# Mutating a nanobody against a DUF6314 protein

The target is a DUF6314 domain-containing protein from Paracoccaceae: MTAPQALSDFLGTWDIERRIDSDRPGQGGRFRGTATISARESGALYHEKGRLMLPDGTGFLAERRYHWSADGTGGIAVRFDDGRPFHRIGLGAPGARDDHLCAADMYRVAYGFSRWPLWQSRWQVTGPAKDYLMVSDYRRSAASDLS

The starting design is a 126-residue nanobody: QVQLVESGGGLVQAGGSLRLSCAASGRTSEIGAFGWFRQAPGKEREIVGAIRLRGRDKYYADSVRGRVTISRDYAQNTVYLQMNSLKPEDTAVYYCAAGEGEFFFGPLFEEGYYYWGQGTQVTVSS

The predicted pose of the binder on its target:
Amino acid sequence: MTAPQALSDFLGTWDIERRIDSDRPGQGGRFRGTATISARESGALYHEKGRLMLPDGTGFLAERRYHWSADGTGGIAVRFDDGRPFHRIGLGAPGARDDHLCAADMYRVAYGFSRWPLWQSRWQVTGPAKDYLMVSDYRRSAASDLS
Amino acid sequence: QVQLVESGGGLVQAGGSLRLSCAASGRTSEIGAFGWFRQAPGKEREIVGAIRLRGRDKYYADSVRGRVTISRDYAQNTVYLQMNSLKPEDTAVYYCAAGEGEFFFGPLFEEGYYYWGQGTQVTVSS
């Protein structure tokens, strides 16, 4: 039950429970789904898919992809689908933090690994028109889907 | 500064398929998301689906879940809406929209879209 030491510790399928909290209209919600972290030639593909629910009960199928790769310094480089840098996950400790500035908006992430293989990401997003906290709880799926 | 032109609408029988296209031109580097909306006669305009360009986030309304796919051709600045298993209730004017996509669920709301196409009619007969 120790913190992850390598990208390979993340491989597999994860159940996600996510909440998005904000006082601003239209910026809250809940998401339930899965993330599959699958080995590739140079790193892994992070692919999440699930259902997003807004406070008024409106629901959406939502999915997103990132590329994860070992960065040679004991961490994971997370990149957008087009290869541009997004952020880094430092490994070997109970948590990791990073920032990503996009225009006038600041995306601050904190990862929590102290209850591994239960783990969490927290995104604080602030900017002129944005102010929300997105918390995602991950747990290994009970059954692995190999298809 | 961005122009969006929809095409691919028309008359189709129930159960059929259509592929809508949205060609973007002008200052497209400002675009972070594309959305497909529809408005049926006498109803409010509603989102069908959206794609956030960074991270390739995709969103599909429950009313069309499993029947539509959004894709993008980066070389032609074109976004597609593939619609399958069409039903008479899918009859509507379909609009392509473009805007900022930096916000995780921002592409779900009309307020995040600054550029809109003129619309293309889809009619599904029984």

All structures and outcomes here come from computation, not experiment. Residues are numbered sequentially along each chain, not by an antibody scheme.

The binder's CDR2 and adjoining framework run along a target strand, with Lys58, Tyr60 and Asp62 making backbone hydrogen bonds to target Glu63, Leu61 and Gly59. Binder Arg56 and Asp62 form salt bridges with target Asp81 and Arg51. In CDR3, Phe103, Phe104, Phe105, Leu108 and Phe109 cover a largely hydrophobic surface that includes target Ile20, Leu52, Phe60, Tyr132 and Met134. Each mutant is made from, and compared with, the current lead, which at first is this design.

1. Tyr59Asp/Glu102Asn changes two loops. In CDR2, Tyr59 rests on target Ala62. In CDR3, Glu102 touches target Cys102 and forms a salt bridge with Lys130, close to the like-charged Asp105. According to the prediction, the pair makes the binder worse at holding the target. The mutant cannot be placed reliably, so no contacts show which mutation is responsible.

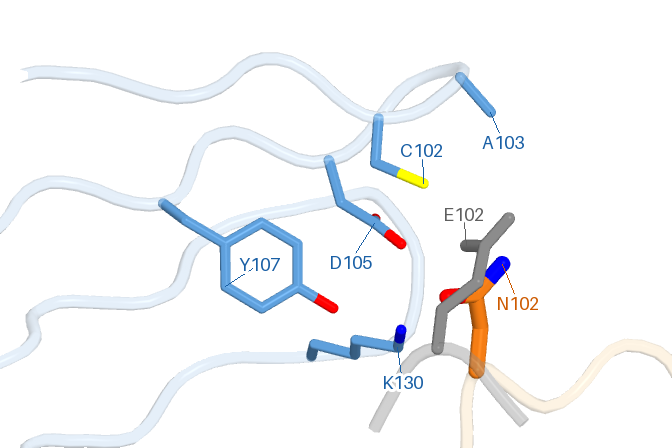
Glu102Asn laid onto the earlier design's pose, with the old side chain gray, the new one orange, and target residues including Cys102, Asp105 and Lys130 blue. The close-ups each come from a single predicted structure, whose polar contacts are dashed; the discussion ignores those that don't recur across predictions.

2. Lys58Phe/Leu108Phe introduces two aromatic rings. Lys58 in CDR2 pairs its backbone with target Glu63, while Leu108 in CDR3 lies against target Leu52 and Phe60. In this binder, the mutations are predicted to impair binding. No dependable arrangement of the complex emerges. A ring may be too bulky at 108, though the two changes are not separated.

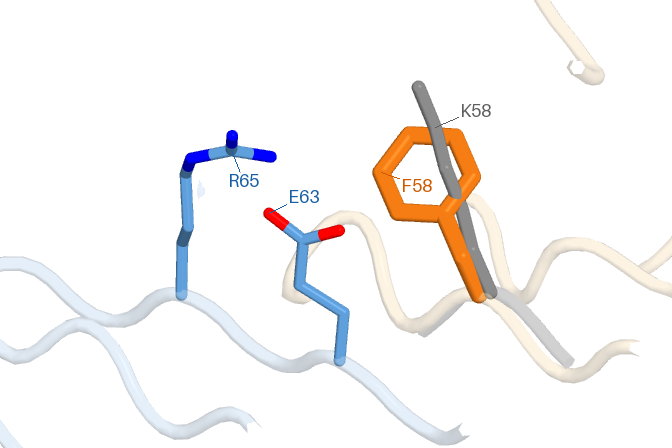
Lys58Phe beside target Glu63 and Arg65.

3. Gly55Asp/Tyr59Phe alters CDR2, where Gly55 grazes target Arg65 and Asp81 and Tyr59 sits on target Ala62. Against the current lead, predicted binding is about a tie, and the lead stays. Asp55 reaches target Phe80, Phe59 keeps the Ala62 contact, and binder Phe104 picks up target Tyr132. The tyrosine hydroxyl therefore looks dispensable.

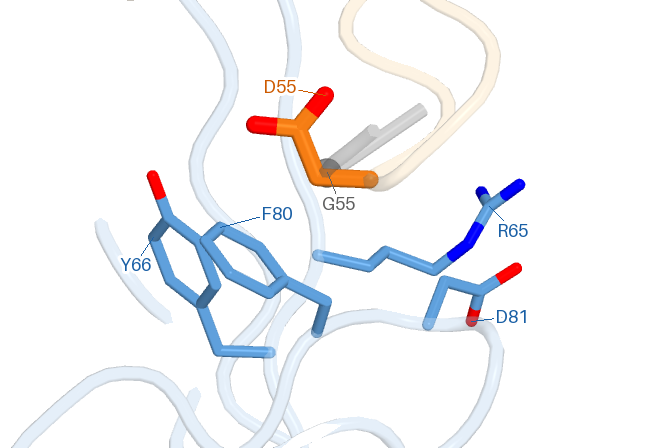
Gly55Asp with target Arg65, Tyr66, Phe80 and Asp81.

4. Leu108Tyr, on its own, replaces the CDR3 leucine lying on target Leu52 and Phe60. In silico, affinity declines relative to the current lead. The mutant's position on the target is too uncertain to read contacts from, but a long ring with a polar tip plausibly suits this greasy patch less well than leucine.

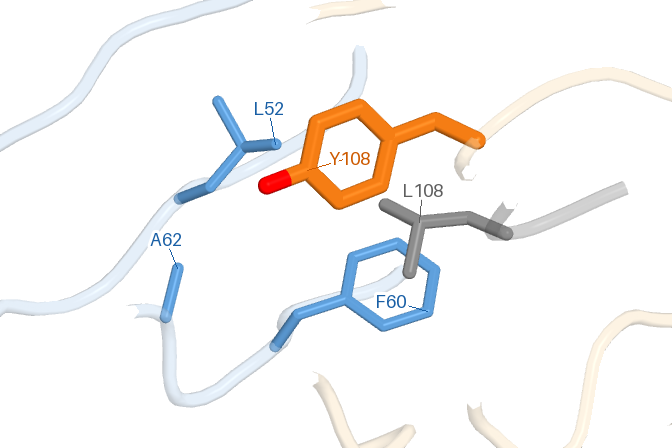
Leu108Tyr with target Leu52, Phe60 and Ala62.

5. Glu102Val puts a hydrophobic residue in place of the CDR3 acid that meets target Cys102 and Lys130. In this mutant, the modelled bond with the target is weaker than in the current lead. There is no trustworthy pose to inspect. Valine cannot form the salt bridge, but that need not be the cause: its branching next to the backbone may also restrict the loop.

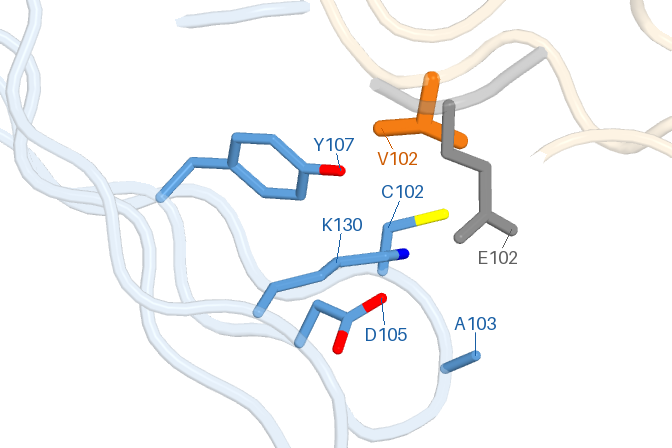
Glu102Val near target Cys102, Asp105, Tyr107 and Lys130.

6. Gly101Arg adds a long, positive side chain at a CDR3 position with no consistent target contact. The mutant is predicted to bind tighter and becomes the current lead. Arg101 only brushes target Cys102, so direct contacts do not explain the gain. It might steady the loop or complement nearby negative charge, such as target Asp105.

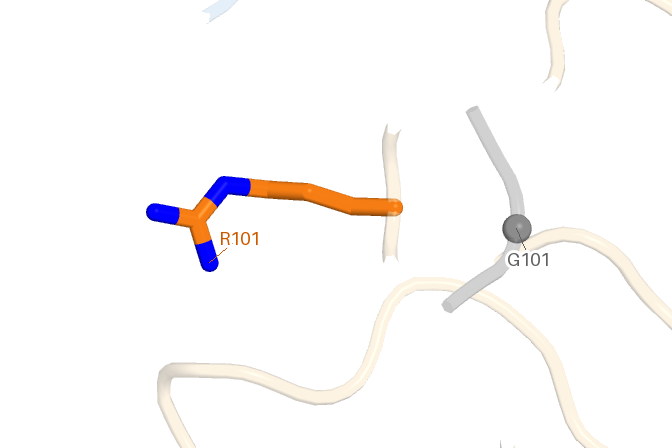
Gly101Arg, with no target residue close enough to be drawn.

7. Tyr59Leu trades the CDR2 ring on target Ala62 for an aliphatic side chain. By the prediction, the binder is no better or worse at holding the target, and the mutation is not kept. Leu59 still covers Ala62, while binder Phe105 gains target Gly28 and Leu54. A hydrophobic side chain seems sufficient at 59, aromatic or not.

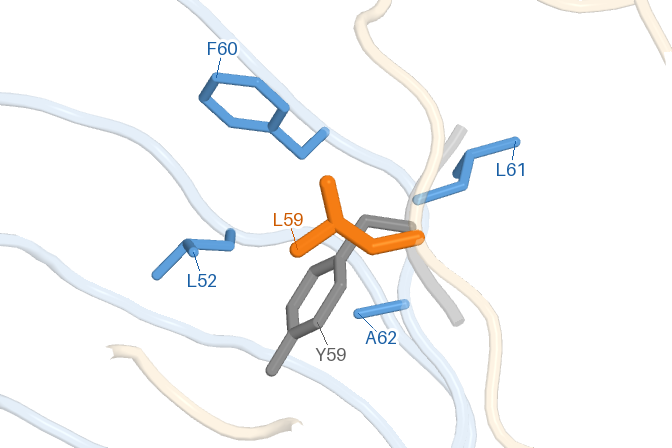
Tyr59Leu with target Leu52, Phe60, Leu61 and Ala62.

8. Lys58Leu/Phe103Leu places a leucine in both CDR2 and CDR3. Lys58 holds target Glu63 through its backbone, and in the current lead Phe103 leans on target Lys130. Together the mutations improve predicted binding, and both are carried forward. Leu58 keeps the backbone bond and also packs against Glu63. Leu103 settles among target Phe80, Phe86, Cys102 and Tyr107, and binder Arg54 gains a backbone hydrogen bond to target Asp81. Filling that hydrophobic pocket is an appealing explanation, although neither leucine is tested alone.

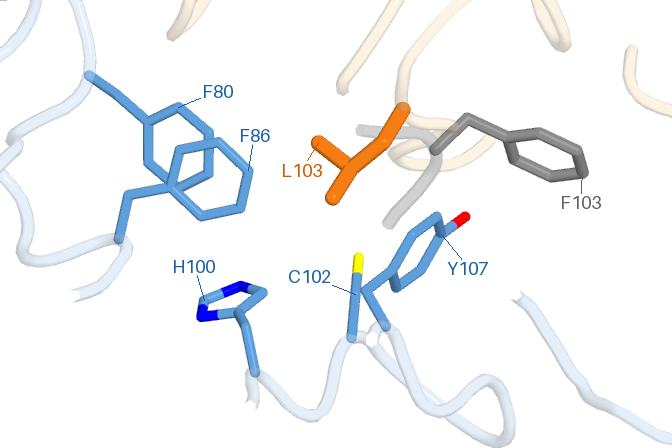
Phe103Leu, with the old binder laid onto the new pose, among target Phe80, Phe86, His100, Cys102 and Tyr107.

9. Arg54Ile/Glu102Gly removes two charges. Besides its backbone bond, Arg54 in CDR2 forms a salt bridge with target Asp82 but lies against the positive Arg84. Glu102 similarly pairs with target Lys130 while sitting near Asp105. In computed binding, the advantage goes to the mutant, which takes over as the current lead. Ile54 rests on target Phe80 and Arg84, and Gly102 skims target Tyr107 and Lys130. Relief of like-charge repulsion may outweigh the lost salt bridges, and glycine may let the loop relax, but each mutation's share is unknown.

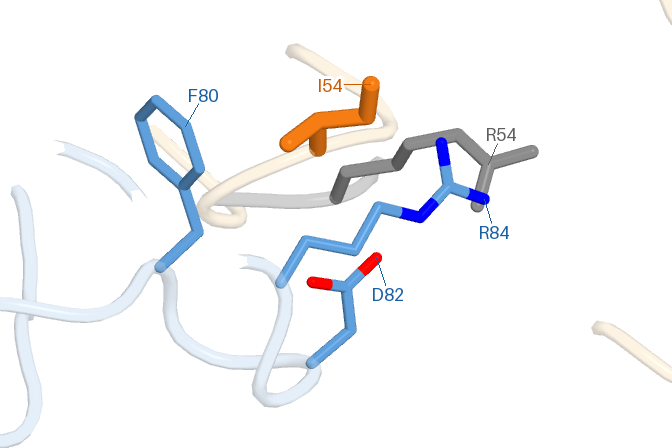
Arg54Ile beside target Phe80, Asp82 and Arg84.

10. Gly106Thr gives a side chain to a CDR3 residue that makes no lasting contact with the target. Computed affinity improves over the current lead, so the threonine is kept. Thr106 lies against target Lys130, while binder Arg52 gains target Phe80 and binder Tyr59 gains target Leu52. Binder Phe104 loses target Val125. The benefit probably comes from added packing, perhaps helped by a less flexible loop.

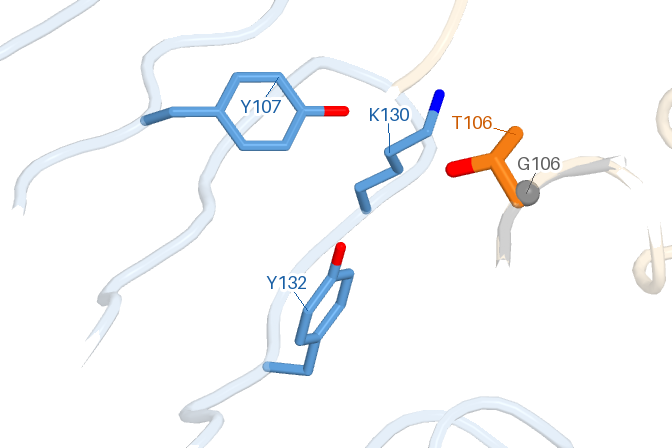
Gly106Thr with target Tyr107, Lys130 and Tyr132.

11. Ile54Thr/Leu108Ile changes the CDR2 residue on target Phe80 and Arg84 and the CDR3 residue on target Phe60. The mutant and the current lead are expected to bind about the same, so neither mutation is adopted. Thr54 keeps both neighbours, and Ile108 touches target Leu54 as well as Phe60. Both sites appear to tolerate compact replacements that preserve their packing.

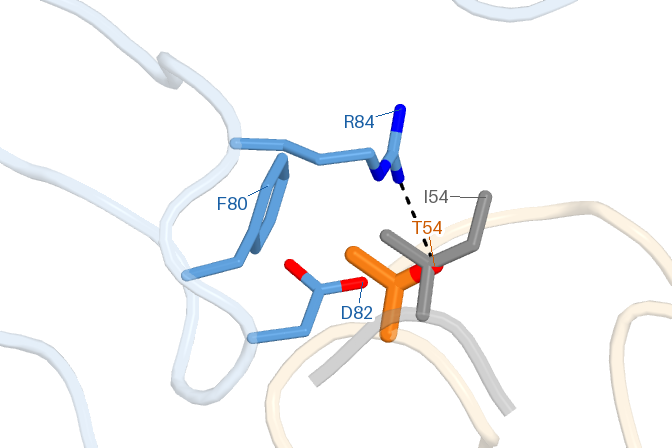
Ile54Thr beside target Phe80, Asp82 and Arg84.

12. Leu108Tyr returns, now in a remodelled CDR3 where the leucine rests on target Phe60. The prediction makes this binder far worse at holding the target. Tyr108 spreads over target Gly26, Leu54 and Phe60 and hydrogen-bonds to the backbone of Gly28. In CDR2, however, Arg52 leaves target Phe80 and Arg56 loses its salt bridge with target Asp81. Accommodating the ring may shift the binder, so that contacts gained locally are paid for elsewhere.

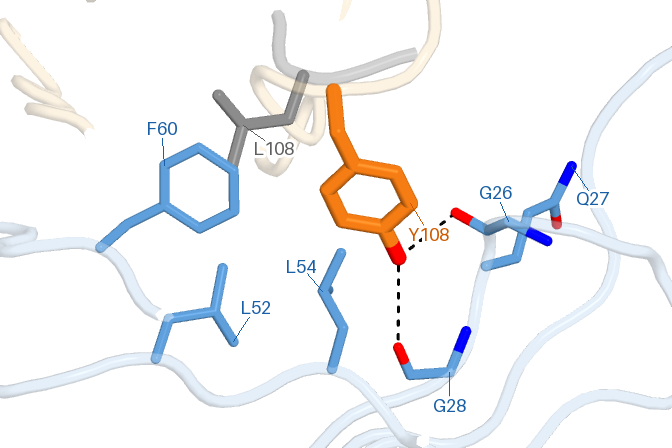
Leu108Tyr among target Gly26, Gly28, Leu54 and Phe60.

13. Phe104Trp enlarges a CDR3 ring surrounded by target Arg64, Phe86, Tyr107, Trp123, Tyr132 and Met134. Introduced into this binder, it severely impairs predicted binding. Trp104 makes only glancing contact with target Tyr107, Lys130 and Tyr132, and binder Arg52 and Tyr60 lose their packing on target Phe80 and Leu61. The pocket apparently has room for a phenyl ring but not an indole.

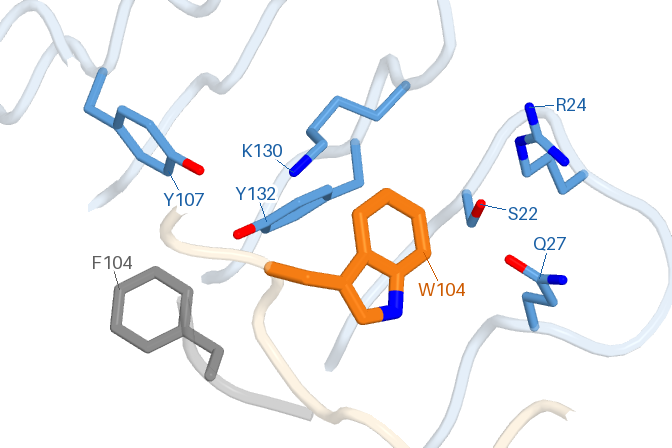
Phe104Trp, with the old binder laid onto the new pose, near target Gln27, Tyr107, Lys130 and Tyr132.

14. Leu53Lys/Leu103Phe replaces a CDR2 leucine that just reaches target Asp82 and the CDR3 leucine among target Phe80, Phe86, Cys102 and Tyr107. For modelled binding, the advantage stays with the current lead. Lys53 finds no regular partner. Phe103 retains the leucine's contacts, including a hydrogen bond from its backbone to Tyr107, and adds target His100. These contacts do not clearly explain the decline; crowding at 103 or the new charge at 53 could contribute.

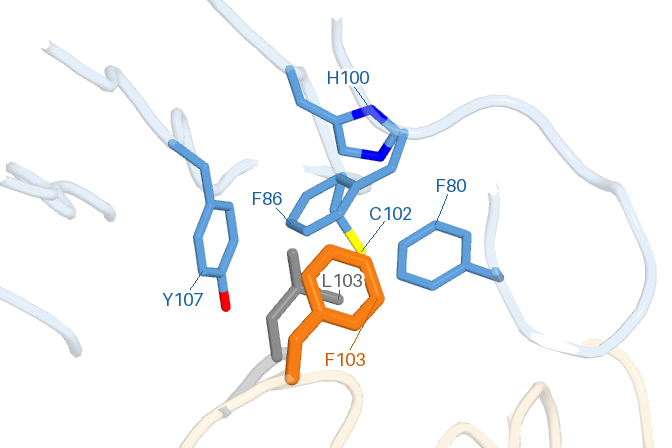
Leu103Phe among target Phe80, Phe86, His100, Cys102 and Tyr107.

15. Asp57Asn/Leu108Gln introduces two amides, one where CDR2 touches target Arg64 and one where CDR3 touches target Phe60. In silico, affinity falls far below the current lead's. Asn57 stays on Arg64, but Gln108 leaves Phe60 for target Leu54 and Thr58, hydrogen-bonding to the latter. Binder Arg52, Phe105 and Thr106 also lose packing. A polar residue probably suits the Phe60 patch poorly, though removing a negative charge beside Arg64 may matter too.

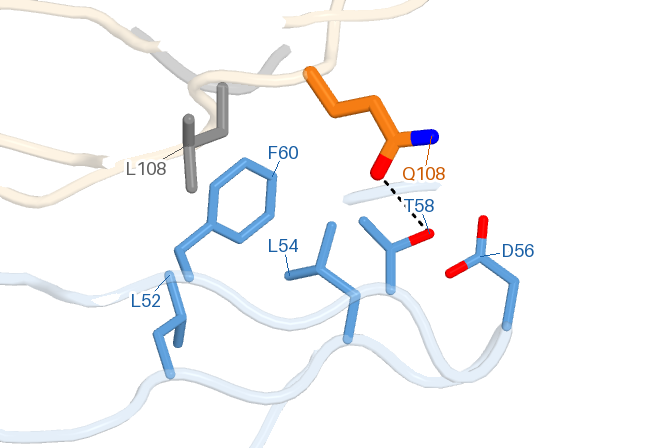
Leu108Gln with target Leu52, Leu54, Thr58 and Phe60.

16. Phe104Tyr/Phe105Tyr adds a hydroxyl to each of two CDR3 rings. Phe104 fills its largely aromatic pocket, and Phe105 touches target Ile20, Gln27, Leu52 and Tyr132. The mutant's predicted bond with the target is much weaker than the current lead's. Tyr104 hydrogen-bonds to target Arg18 but gives up Phe86, Tyr107, Trp123 and Tyr132. Tyr105 bonds to the backbone of target Gly28 and also leaves Tyr132. The hydroxyls seem to draw the rings toward polar partners at the expense of aromatic packing, though neither can be blamed alone.

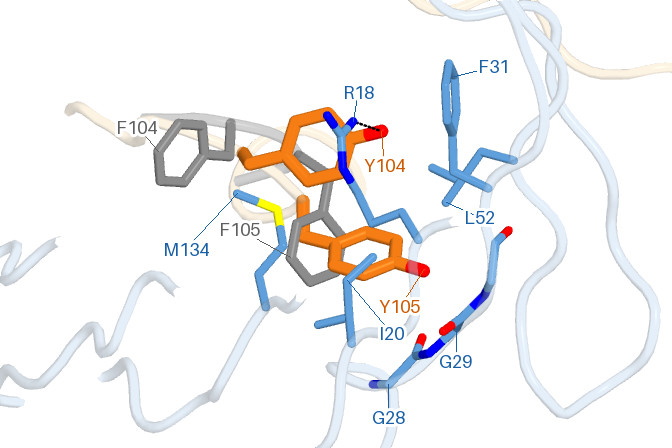
Phe104Tyr/Phe105Tyr with target Arg18, Ile20, Gly28, Leu52 and Met134.

The best design overall is mutant 10, which carries Arg54Ile/Lys58Leu/Gly101Arg/Glu102Gly/Phe103Leu/Gly106Thr. It is predicted to bind far better than the starting design, and its interface is modelled with confidence.

Its sequence is: QVQLVESGGGLVQAGGSLRLSCAASGRTSEIGAFGWFRQAPGKEREIVGAIRLIGRDLYYADSVRGRVTISRDYAQNTVYLQMNSLKPEDTAVYYCAAGERGLFFTPLFEEGYYYWGQGTQVTVSS

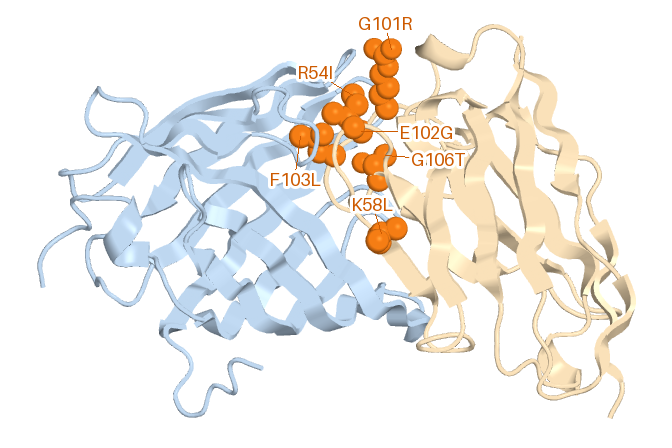
The final complex, with the target pale blue, the binder pale orange, and side chains that differ from the start shown as orange spheres.

For this target, the predictions favor a hydrophobic CDR3 with carefully sized side chains. Binder Leu103 occupies the pocket by target Phe80 and Phe86, Phe104 sits against target Trp123, Tyr132 and Met134, and Phe105 covers target Ile20 and Leu52. Leucine or isoleucine suits position 108, over target Phe60. Around this core, arginine at 101 and threonine at 106 each help as single mutations.

On the other side, the best design retains the backbone pairing through binder positions 58, 60 and 62, along with the salt bridges from binder Arg56 and Asp62. Position 59 accepts tyrosine, phenylalanine or leucine. Paired mutations support leucine at 58, uncharged isoleucine or threonine at 54 beside target Arg84, and glycine at 102.

The predictions argue against valine at 102, tryptophan at 104 and tyrosine at 108. With less certainty about the individual culprit, they also disfavor hydroxyls on the rings at 104 and 105, and phenylalanine or glutamine at 108. Above all, they favor keeping the hydrophobic core seated over adding hydrogen bonds that disturb it.